Side-chain substitutions in a minibinder against a Lon N-terminal domain

The site on this actinomycete Lon N-terminal domain-containing protein posed a problem of mixed chemistry. Nonpolar side chains on its strands and helices lay among charged groups and exposed backbone, so a binder had to cover greasy surface without stranding polar atoms. The starting point was a 72-residue helical minibinder. All structures and binding outcomes here were computed, not measured.

Target sequence: MEKQEPVDNALPLPMFPLSSVLFPTTGVPLHIFEPRYIRLMDDLSNAPPHFGVVLITRGGEVGGANQRTDLGTMARITEKALVGDGRWLIFAIGEKRIRVRNWLPDDPYPLALVEEVVDEPFDGDPFERFKELEKKLRYSLLLQGEISLTKSISPNIGLSRDPQEALWQMCALAPVSIMDQQSLLATLDATRRADLLDQLLIEATTVLEAQLSL

Starting binder sequence: MDKEKKEEVKEEIEELKEILEAFEEFMEKFRKRIKKNGNMTLADEIILRRFDEFLEEAFEQLIELEEEKKKK

Predicted starting complex, target first:
């Protein structure tokens, strides 16, 4: 029923910085073993199970301080399982793109005040453009599969009928660097994000073709 | 490696194996849901790729711990 939950600017959002980019509509499994994040799981037991994700640009996910991006994704926990004594395996789905306005002191997990970041609407019907992007994406994944054991996407699997979801899904599948993924997430205009994805797929294809001597 | 450190490595290996077992149960839930829904979607494909990444990282860590355990 709820398609978009409001971000409560009066209350801090728990944050879980990661070494990967989470796009809206996509998911991530996480192992929860640090005491601070076990405390997060306890705090969320009687609350909406949301946390914010930002990319770590320097440092790691485990332990202390790291450098982080300010643009990320609010995720919702959709599955959880207790593993041994007090640890968790969770699965979360990205729902909304967010910007960190202020980091707060950890208590004990990272906390921030955030705001939702909404794209400009598409101008016109984007699906003819998306057919071209999908062709480039599928070709780039085919080439990547020739170099490694990564799988291509079945030709029977099509784009989402929601254009915002379709673009996010293509961004998530693109064989590009983590920093390129963050650039795609950080592009605030969906038309410009499609343009950036197009450019990145051309660049990825060129590199892959060179590696295969094509 | 002293006795206390060897025991810590052994415990880490067992904990990682517990995580891998729980993860297999997660994956089975997703596979059953996909089969029940009839068709795989792009969202399903992205999730399965994230599972593959998680598995790869976990197996790399397990290999490193098993090599550390062999050091005497």
């Amino acid at each position: 029923m709820e398609k978009q939950e409001p971000v409560d600017n009066a209350l801090p959002l728990p944050m879980f910085p990661l070494s990967s980019v989470l796009f809206p509509t996509t998911g991530v499994p996480l192992h929860i073993f640090e005491p601070r994040y076990i405390r997060l799981m306890d705090d969320l037991s009687n609350a909406p199970p949301h946390f914010g994700v930002v990319l770590i640009t320097r440092g790691g996910e485990v332990g202390g301080a790291n450098q982080r991006t300010d643009l990320g994704t609010m995720a919702r926990i959709t599955e959880k399982a207790l593993v041994g004594d007090g640890r968790w395996l969770i699965f979360a789905i990205g729902e909304k793109r967010i910007r960190v306005r202020n980091w707060l002191p950890d208590d004990p997990y990272p906390l921030a005040l955030v705001e939702e970041v909404v794209d400009e609407p598409f101008d016109g019907d984007p699906f003819e453009r998306f057919k071209e992007l999908e062709k480039k994406l599928r070709y780039s994944l085919l080439l990547q599969g020739e170099i490694s054991l990564t799988k291509s996407i079945s030709p029977n699997i099509g784009l989402s009928r929601d254009p915002q979801e379709a673009l996010w899904q293509m961004c998530a599948l693109a064989p590009v660097s983590i920093m390129d993924q963050q650039s795609l997430l950080a592009t605030l205009d969906a038309t410009r994000r499609a343009d950036l994805l197009d450019q990145l797929l051309i660049e990825a294809t060129t590199v892959l073709e060179a590696q295969l001597s094509l | 490696m002293d006795k206390e450190k060897k025991e810590e490595v052994k415990e880490e290996i067992e904990e990682l194996k517990e995580i891998l077992e729980a993860f297999e149960e997660f994956m089975e839930k997703f596979r059953k849901r996909i089969k029940k829904n009839g068709n795989m979607t792009l969202a399903d494909e992205i999730i399965l790729r994230r599972f593959d990444e998680f598995l790869e990282e976990a197996f790399e860590q397990l290999i490193e711990l098993e090599e550390e355990k062999k050091k005497k």

The first candidate combined E18R and A22Q in binder helix 1, where Glu18 formed a salt bridge with target Arg87 and Ala22 grazed target Val83 and Leu89. The pair was predicted to be harmful. Gln22 rested against Val83, but Arg18 found no stable partner, plausibly because like charges had replaced an ion pair.

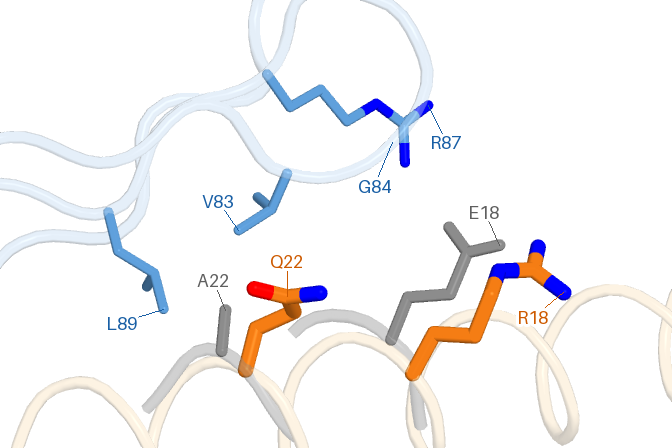
E18R and A22Q near target Val83, Arg87 and Leu89, with old side chains gray, new ones orange and target residues blue. The close-ups each come from a single predicted structure, whose polar contacts are dashed; a bond that most other predictions lack is treated as absent in the text.

Next came E18N, F26Y and F54Y. Besides the Glu18 bridge, these altered binder Phe26, which lay across target strand residues Glu79 to Ala81 and Leu89 to Phe91, and Phe54, which met target Pro29, His31 and Leu89. The set was computed to be highly unfavorable, with no reliable binding mode. Lost charge or buried hydroxyls could have been responsible.

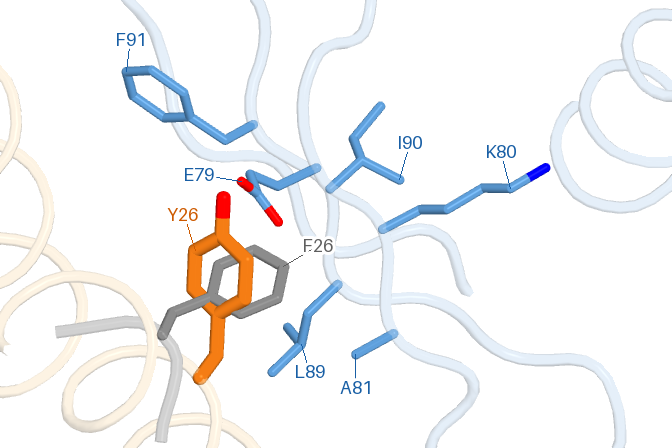
F26Y beside target Glu79, Ala81, Leu89 and Phe91.

I46M and R49H changed helix 2. Ile46 sat against target Thr26, Gln169, Ala172 and Leu173, while Arg49 touched Leu173 and hydrogen-bonded to the target's Lys151 backbone. Together they were predicted to be severely damaging, leaving the binder's placement uncertain. The shorter histidine may have failed to reach that backbone.

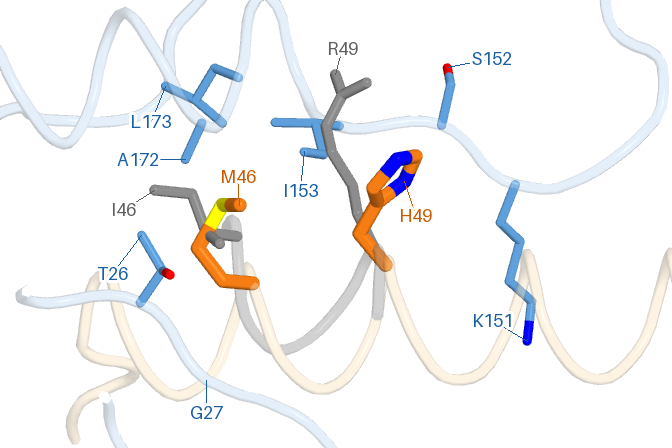
I46M and R49H near target Thr26, Lys151, Ala172 and Leu173.

In the candidate bearing E15D, F30M and A43V, the original Glu15 leaned on target Arg87, Phe30 had no persistent contact, and Ala43 brushed target Gln169. A strongly harmful effect was predicted, and no dependable complex emerged. Branched valine may have crowded a tight spot, though it was not tested alone.

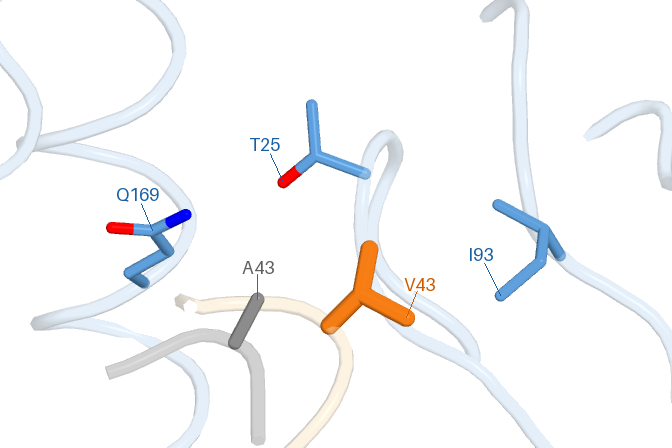
A43V near target Thr25, Ile93 and Gln169, with the variant laid onto the earlier design's pose.

F23M, F26Y and F54M altered three binder phenylalanines that shared target Leu89, with Phe23 and Phe54 also covering target Pro29. This combination was computed to be very unfavorable and gave no trustworthy pose. Exchanging two rigid rings for flexible chains may have loosened the nonpolar face, although the recurring Tyr26 was also suspect.

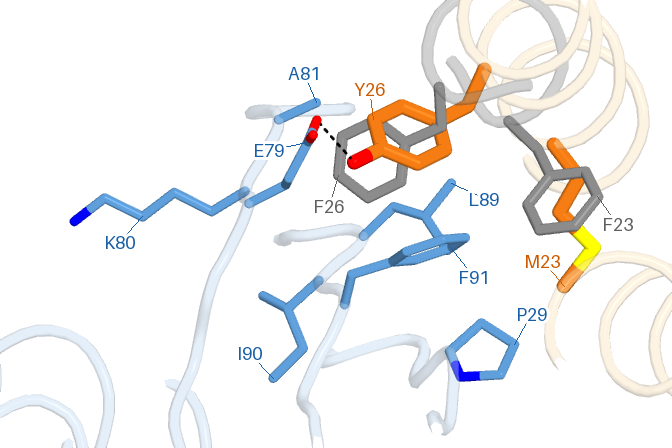
F23M and F26Y near target Pro29, Ala81, Leu89 and Phe91.

E15L and I46Q replaced the glutamate beside target Arg87 and the isoleucine beside target Ala172 and Leu173. They were predicted to be very damaging, and the binder could not be placed with confidence. A greasy group next to arginine, or an amide against nonpolar surface, might have been a poor match.

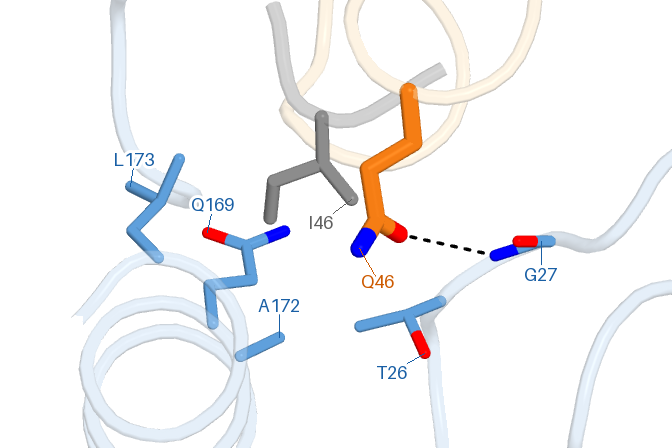
I46Q among target Thr26, Gln169, Ala172 and Leu173.

Another candidate carried E15Q, F23E and R33N. Glu15 adjoined target Arg87, Phe23 covered target Pro29 and Leu89, and Arg33 skimmed target Glu79. The prediction was strongly harmful, with no credible docking. The likeliest cause was Glu23, since burying a carboxylate against hydrocarbon is costly.

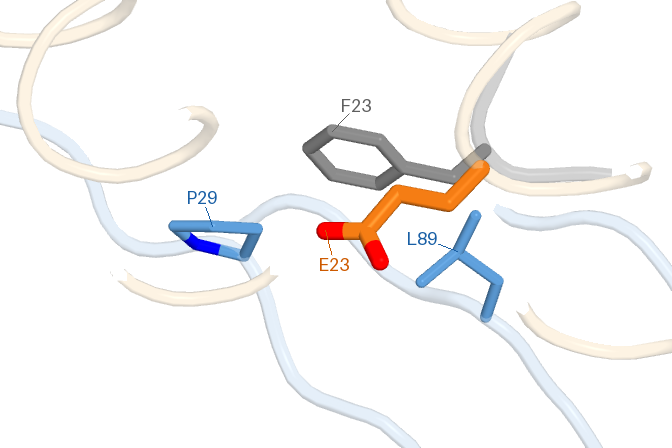
F23E facing target Pro29 and Leu89.

E15A and F30Y removed the side chain resting on target Arg87 and added a hydroxyl to a ring with no lasting target contact. The pair was predicted to be harmless, but brought no gain and was not kept. Ala15 only grazed Arg87 and Tyr30 remained unengaged, suggesting that Glu15 contributed little here.

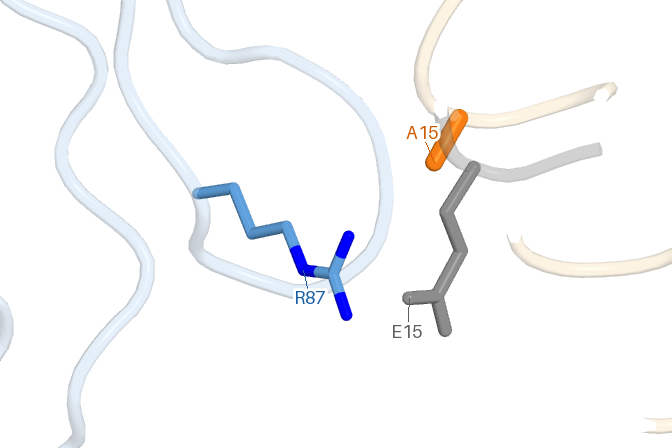
E15A beside target Arg87.

F51Q alone replaced a helix 2 ring lying against target Pro29 and Phe91. It was computed to be highly unfavorable, and no reliable pose remained. A polar amide presumably could not replace the broad nonpolar surface that phenylalanine offered these two rings.

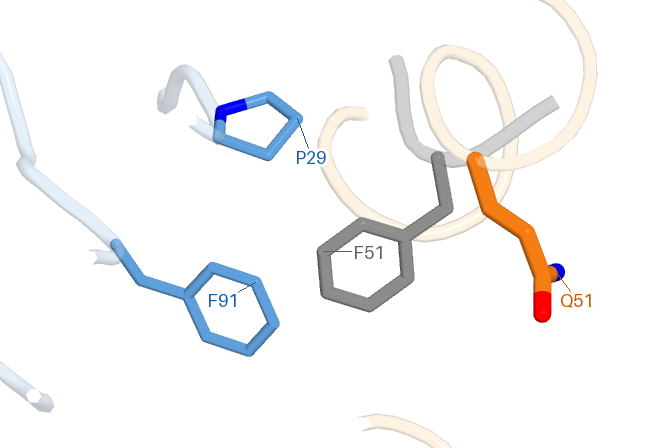
F51Q near target Pro29 and Phe91.

M40E changed the binder's connecting loop, where Met40 touched target Ile157. This substitution was predicted to be damaging. Glu40 still met Ile157, but the salt bridge between binder Lys29 and target Glu79 disappeared. A charge probably suited the isoleucine less well; the contacts did not explain the distant loss.

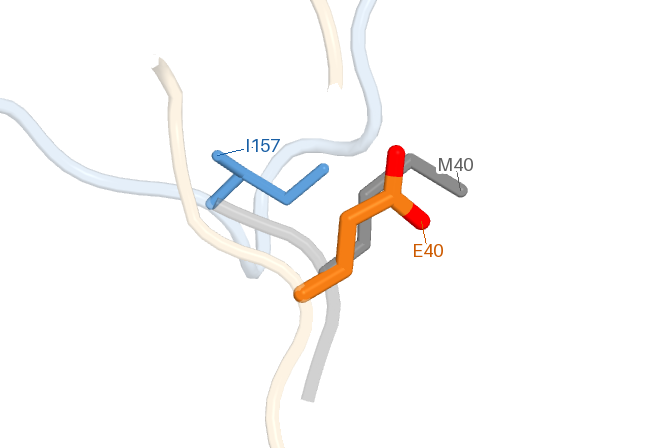
M40E beside target Ile157.

I46V, I47V and R49N shortened three helix 2 side chains: Ile46 near target Ala172 and Leu173, Ile47 on target Phe91, and Arg49 at the target's Lys151 backbone. The trio was predicted to be very harmful, with no convincing complex. Reduced reach at positions 46 and 49 was one possible explanation.

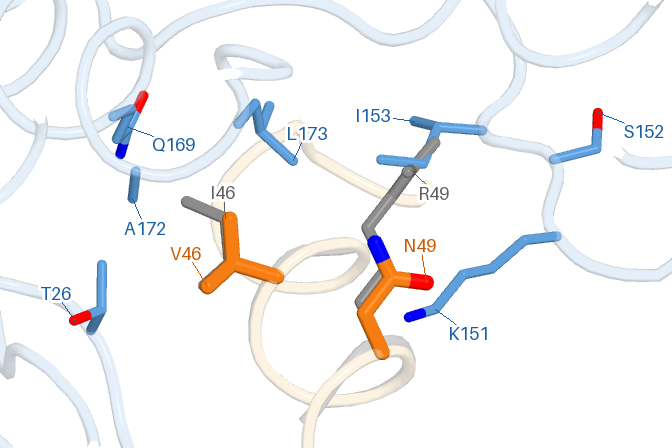
I46V and R49N near target Thr26, Lys151, Ala172 and Leu173.

E45R reversed the charge of a helix 2 residue in light contact with target Ser152, Ile153 and Leu173. The reversal was computed to be unfavorable, even though Arg45 pressed more closely on Ile153 and Leu173. The contacts did not account for this, but repulsion from binder Arg49, one turn away, was conceivable.

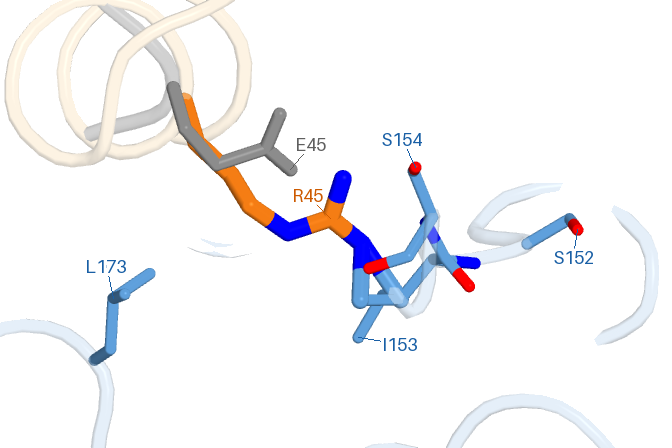
E45R near target Ser152, Ile153 and Leu173.

R50V and F51W altered two binder residues that both touched target Pro29. Arg50 also hydrogen-bonded to the target's Val21 backbone, and Phe51 met target Phe91. Severe damage was predicted, and the binding mode was unresolved. Valine could not supply that hydrogen bond, and tryptophan may have been too bulky.

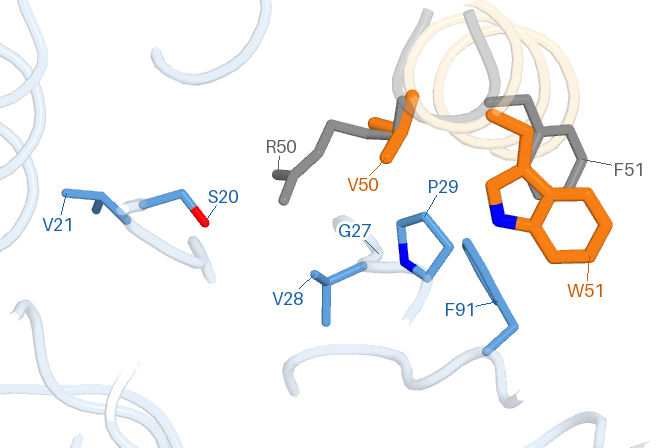
R50V and F51W near target Val21, Pro29 and Phe91.

I47T placed a smaller, hydroxyl-bearing residue where binder Ile47 contacted target Phe91. It was predicted to be helpful, and this candidate replaced the starting design as the current lead. Thr47 kept the Phe91 contact, perhaps satisfying the ring with its methyl group while its hydroxyl suited the nearby target backbone.

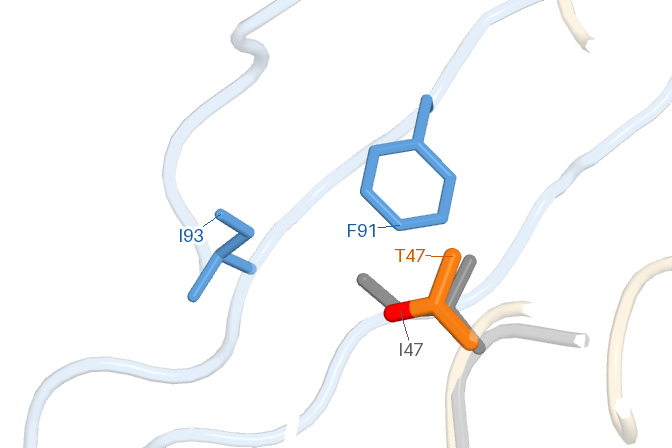
I47T beside target Phe91 and Ile93.

A22I, F26W and I46K were made on the current lead. Ala22 touched target Val83, Phe26 spanned the strands around target Ala81 and Leu89, and Ile46 met target Thr26, Gln169, Ala172 and Leu173. The set was predicted to be advantageous and was carried forward. Ile22 reached Ala81 and Leu89, Trp26 retained its predecessor's partners, and Lys46 gave up Gln169 but hydrogen-bonded to the Ala172 backbone. Binder Glu18 traded its Arg87 bridge for a hydrogen bond to the target's Gly84 backbone, while binder Glu15 engaged Gly84 and target His31. Fuller strand coverage and lysine's polar tip may both have helped, but their shares could not be separated.

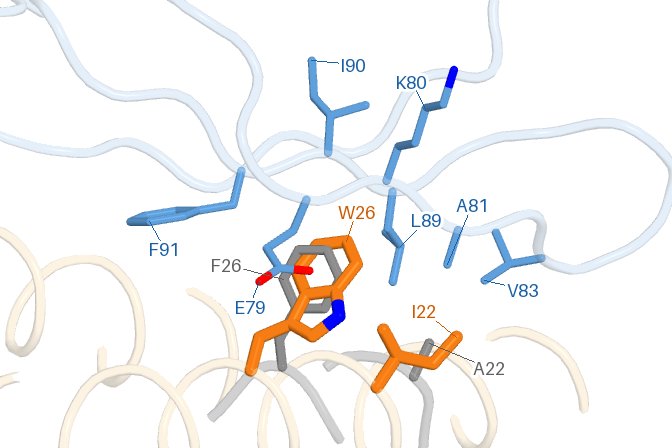
A22I and F26W over target Ala81, Val83, Leu89 and Phe91.

T41H and A43L followed. In the current lead, loop residue Thr41 brushed target Ile157, Gly158 and Gln169, and Ala43 nestled against target Thr25 and Gln169. The pair was computed to be strongly unfavorable. His41 only skimmed target Thr25 and Glu165, and Leu43 made no stable contact. Despite gains elsewhere, binder Met40, Leu42 and Trp26 lost target Ile157, Ile153 and Ala81, respectively. As with A43V, added bulk may have disturbed a close approach.

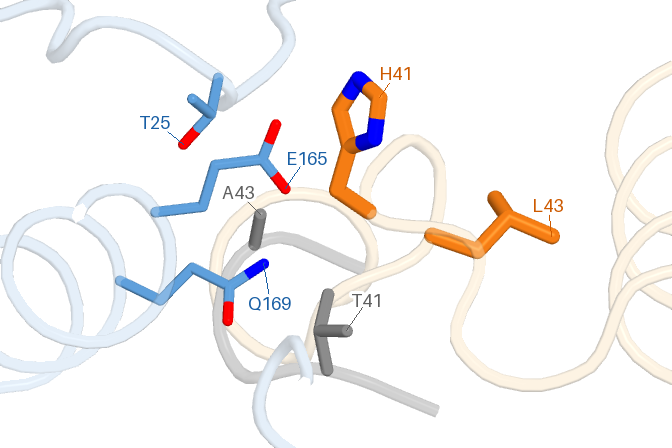
T41H and A43L near target Thr25, Glu165 and Gln169, with the old binder laid onto the new pose.

L42M and F54I changed opposite ends of the helix 2 contact surface. Leu42 sat among target Ile153, Ile157, Leu159, Gln169, Met170 and Leu173, while Phe54 now touched only target Pro29. The substitutions were predicted to be helpful and were retained. Met42 kept leucine's partners and its backbone hydrogen bond with target Gly158, and extended to target Glu134 and Leu137. Ile54 added target Leu30, and binder Ala43 gained target Thr26. The longer methionine probably filled its pocket more fully, though either substitution could have driven the gain.

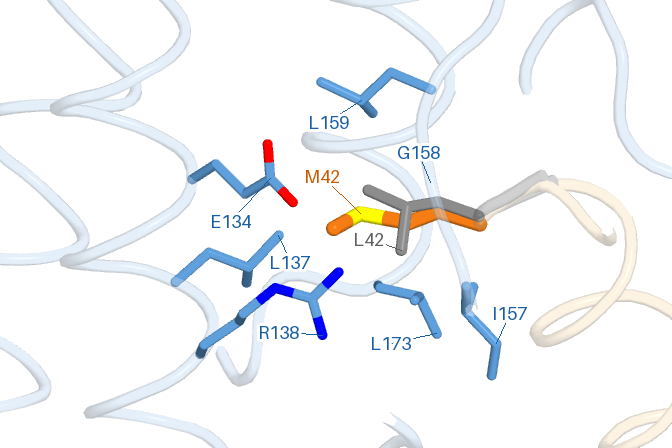
L42M among target Glu134, Leu137, Ile157, Leu159 and Leu173.

This candidate was the best overall, carrying A22I, F26W, L42M, I46K, I47T and F54I. It was computed to be far more favorable than the start, with a confidently modelled interface.

Final binder sequence: MDKEKKEEVKEEIEELKEILEIFEEWMEKFRKRIKKNGNMTMADEKTLRRFDEILEEAFEQLIELEEEKKKK

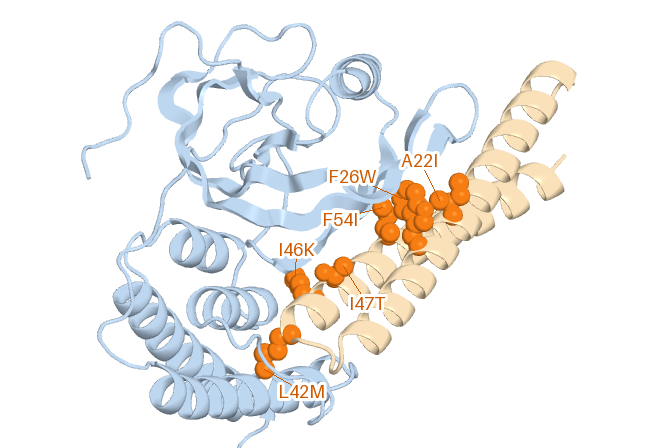
The final complex, with the target pale blue, the binder pale orange and side chains that differ from the start as orange spheres.

The predictions favored nonpolar coverage of two target regions. On the strands around Pro29, Ala81, Leu89 and Phe91, the binder did best with aromatics at 23, 26 and 51 and isoleucines at 22 and 54. In the pocket lined by target Leu137, Ile157, Leu159 and Leu173, it did best with a long, flexible methionine at 42, supported by Met40 and a small Ala43. Between these regions, the predictions favored hydrogen-bond donors able to reach target backbone: binder Thr47 and Arg50 bonded to Gly27 in the final model, and Arg50 also to Val21. Binder Lys46 and Arg49 laid long chains along target Leu173, while Glu15 and Lys29 paired with target Arg87 and Glu79 at the rim.

The clearest changes to avoid, each tested alone, were glutamine at binder position 51, glutamate at 40 and arginine at 45. On the weaker evidence of combined substitutions, the predictions also disfavored a charge at 23, arginine at 18, tyrosine at 26, bulk at 43, and shortening Arg49 or Arg50.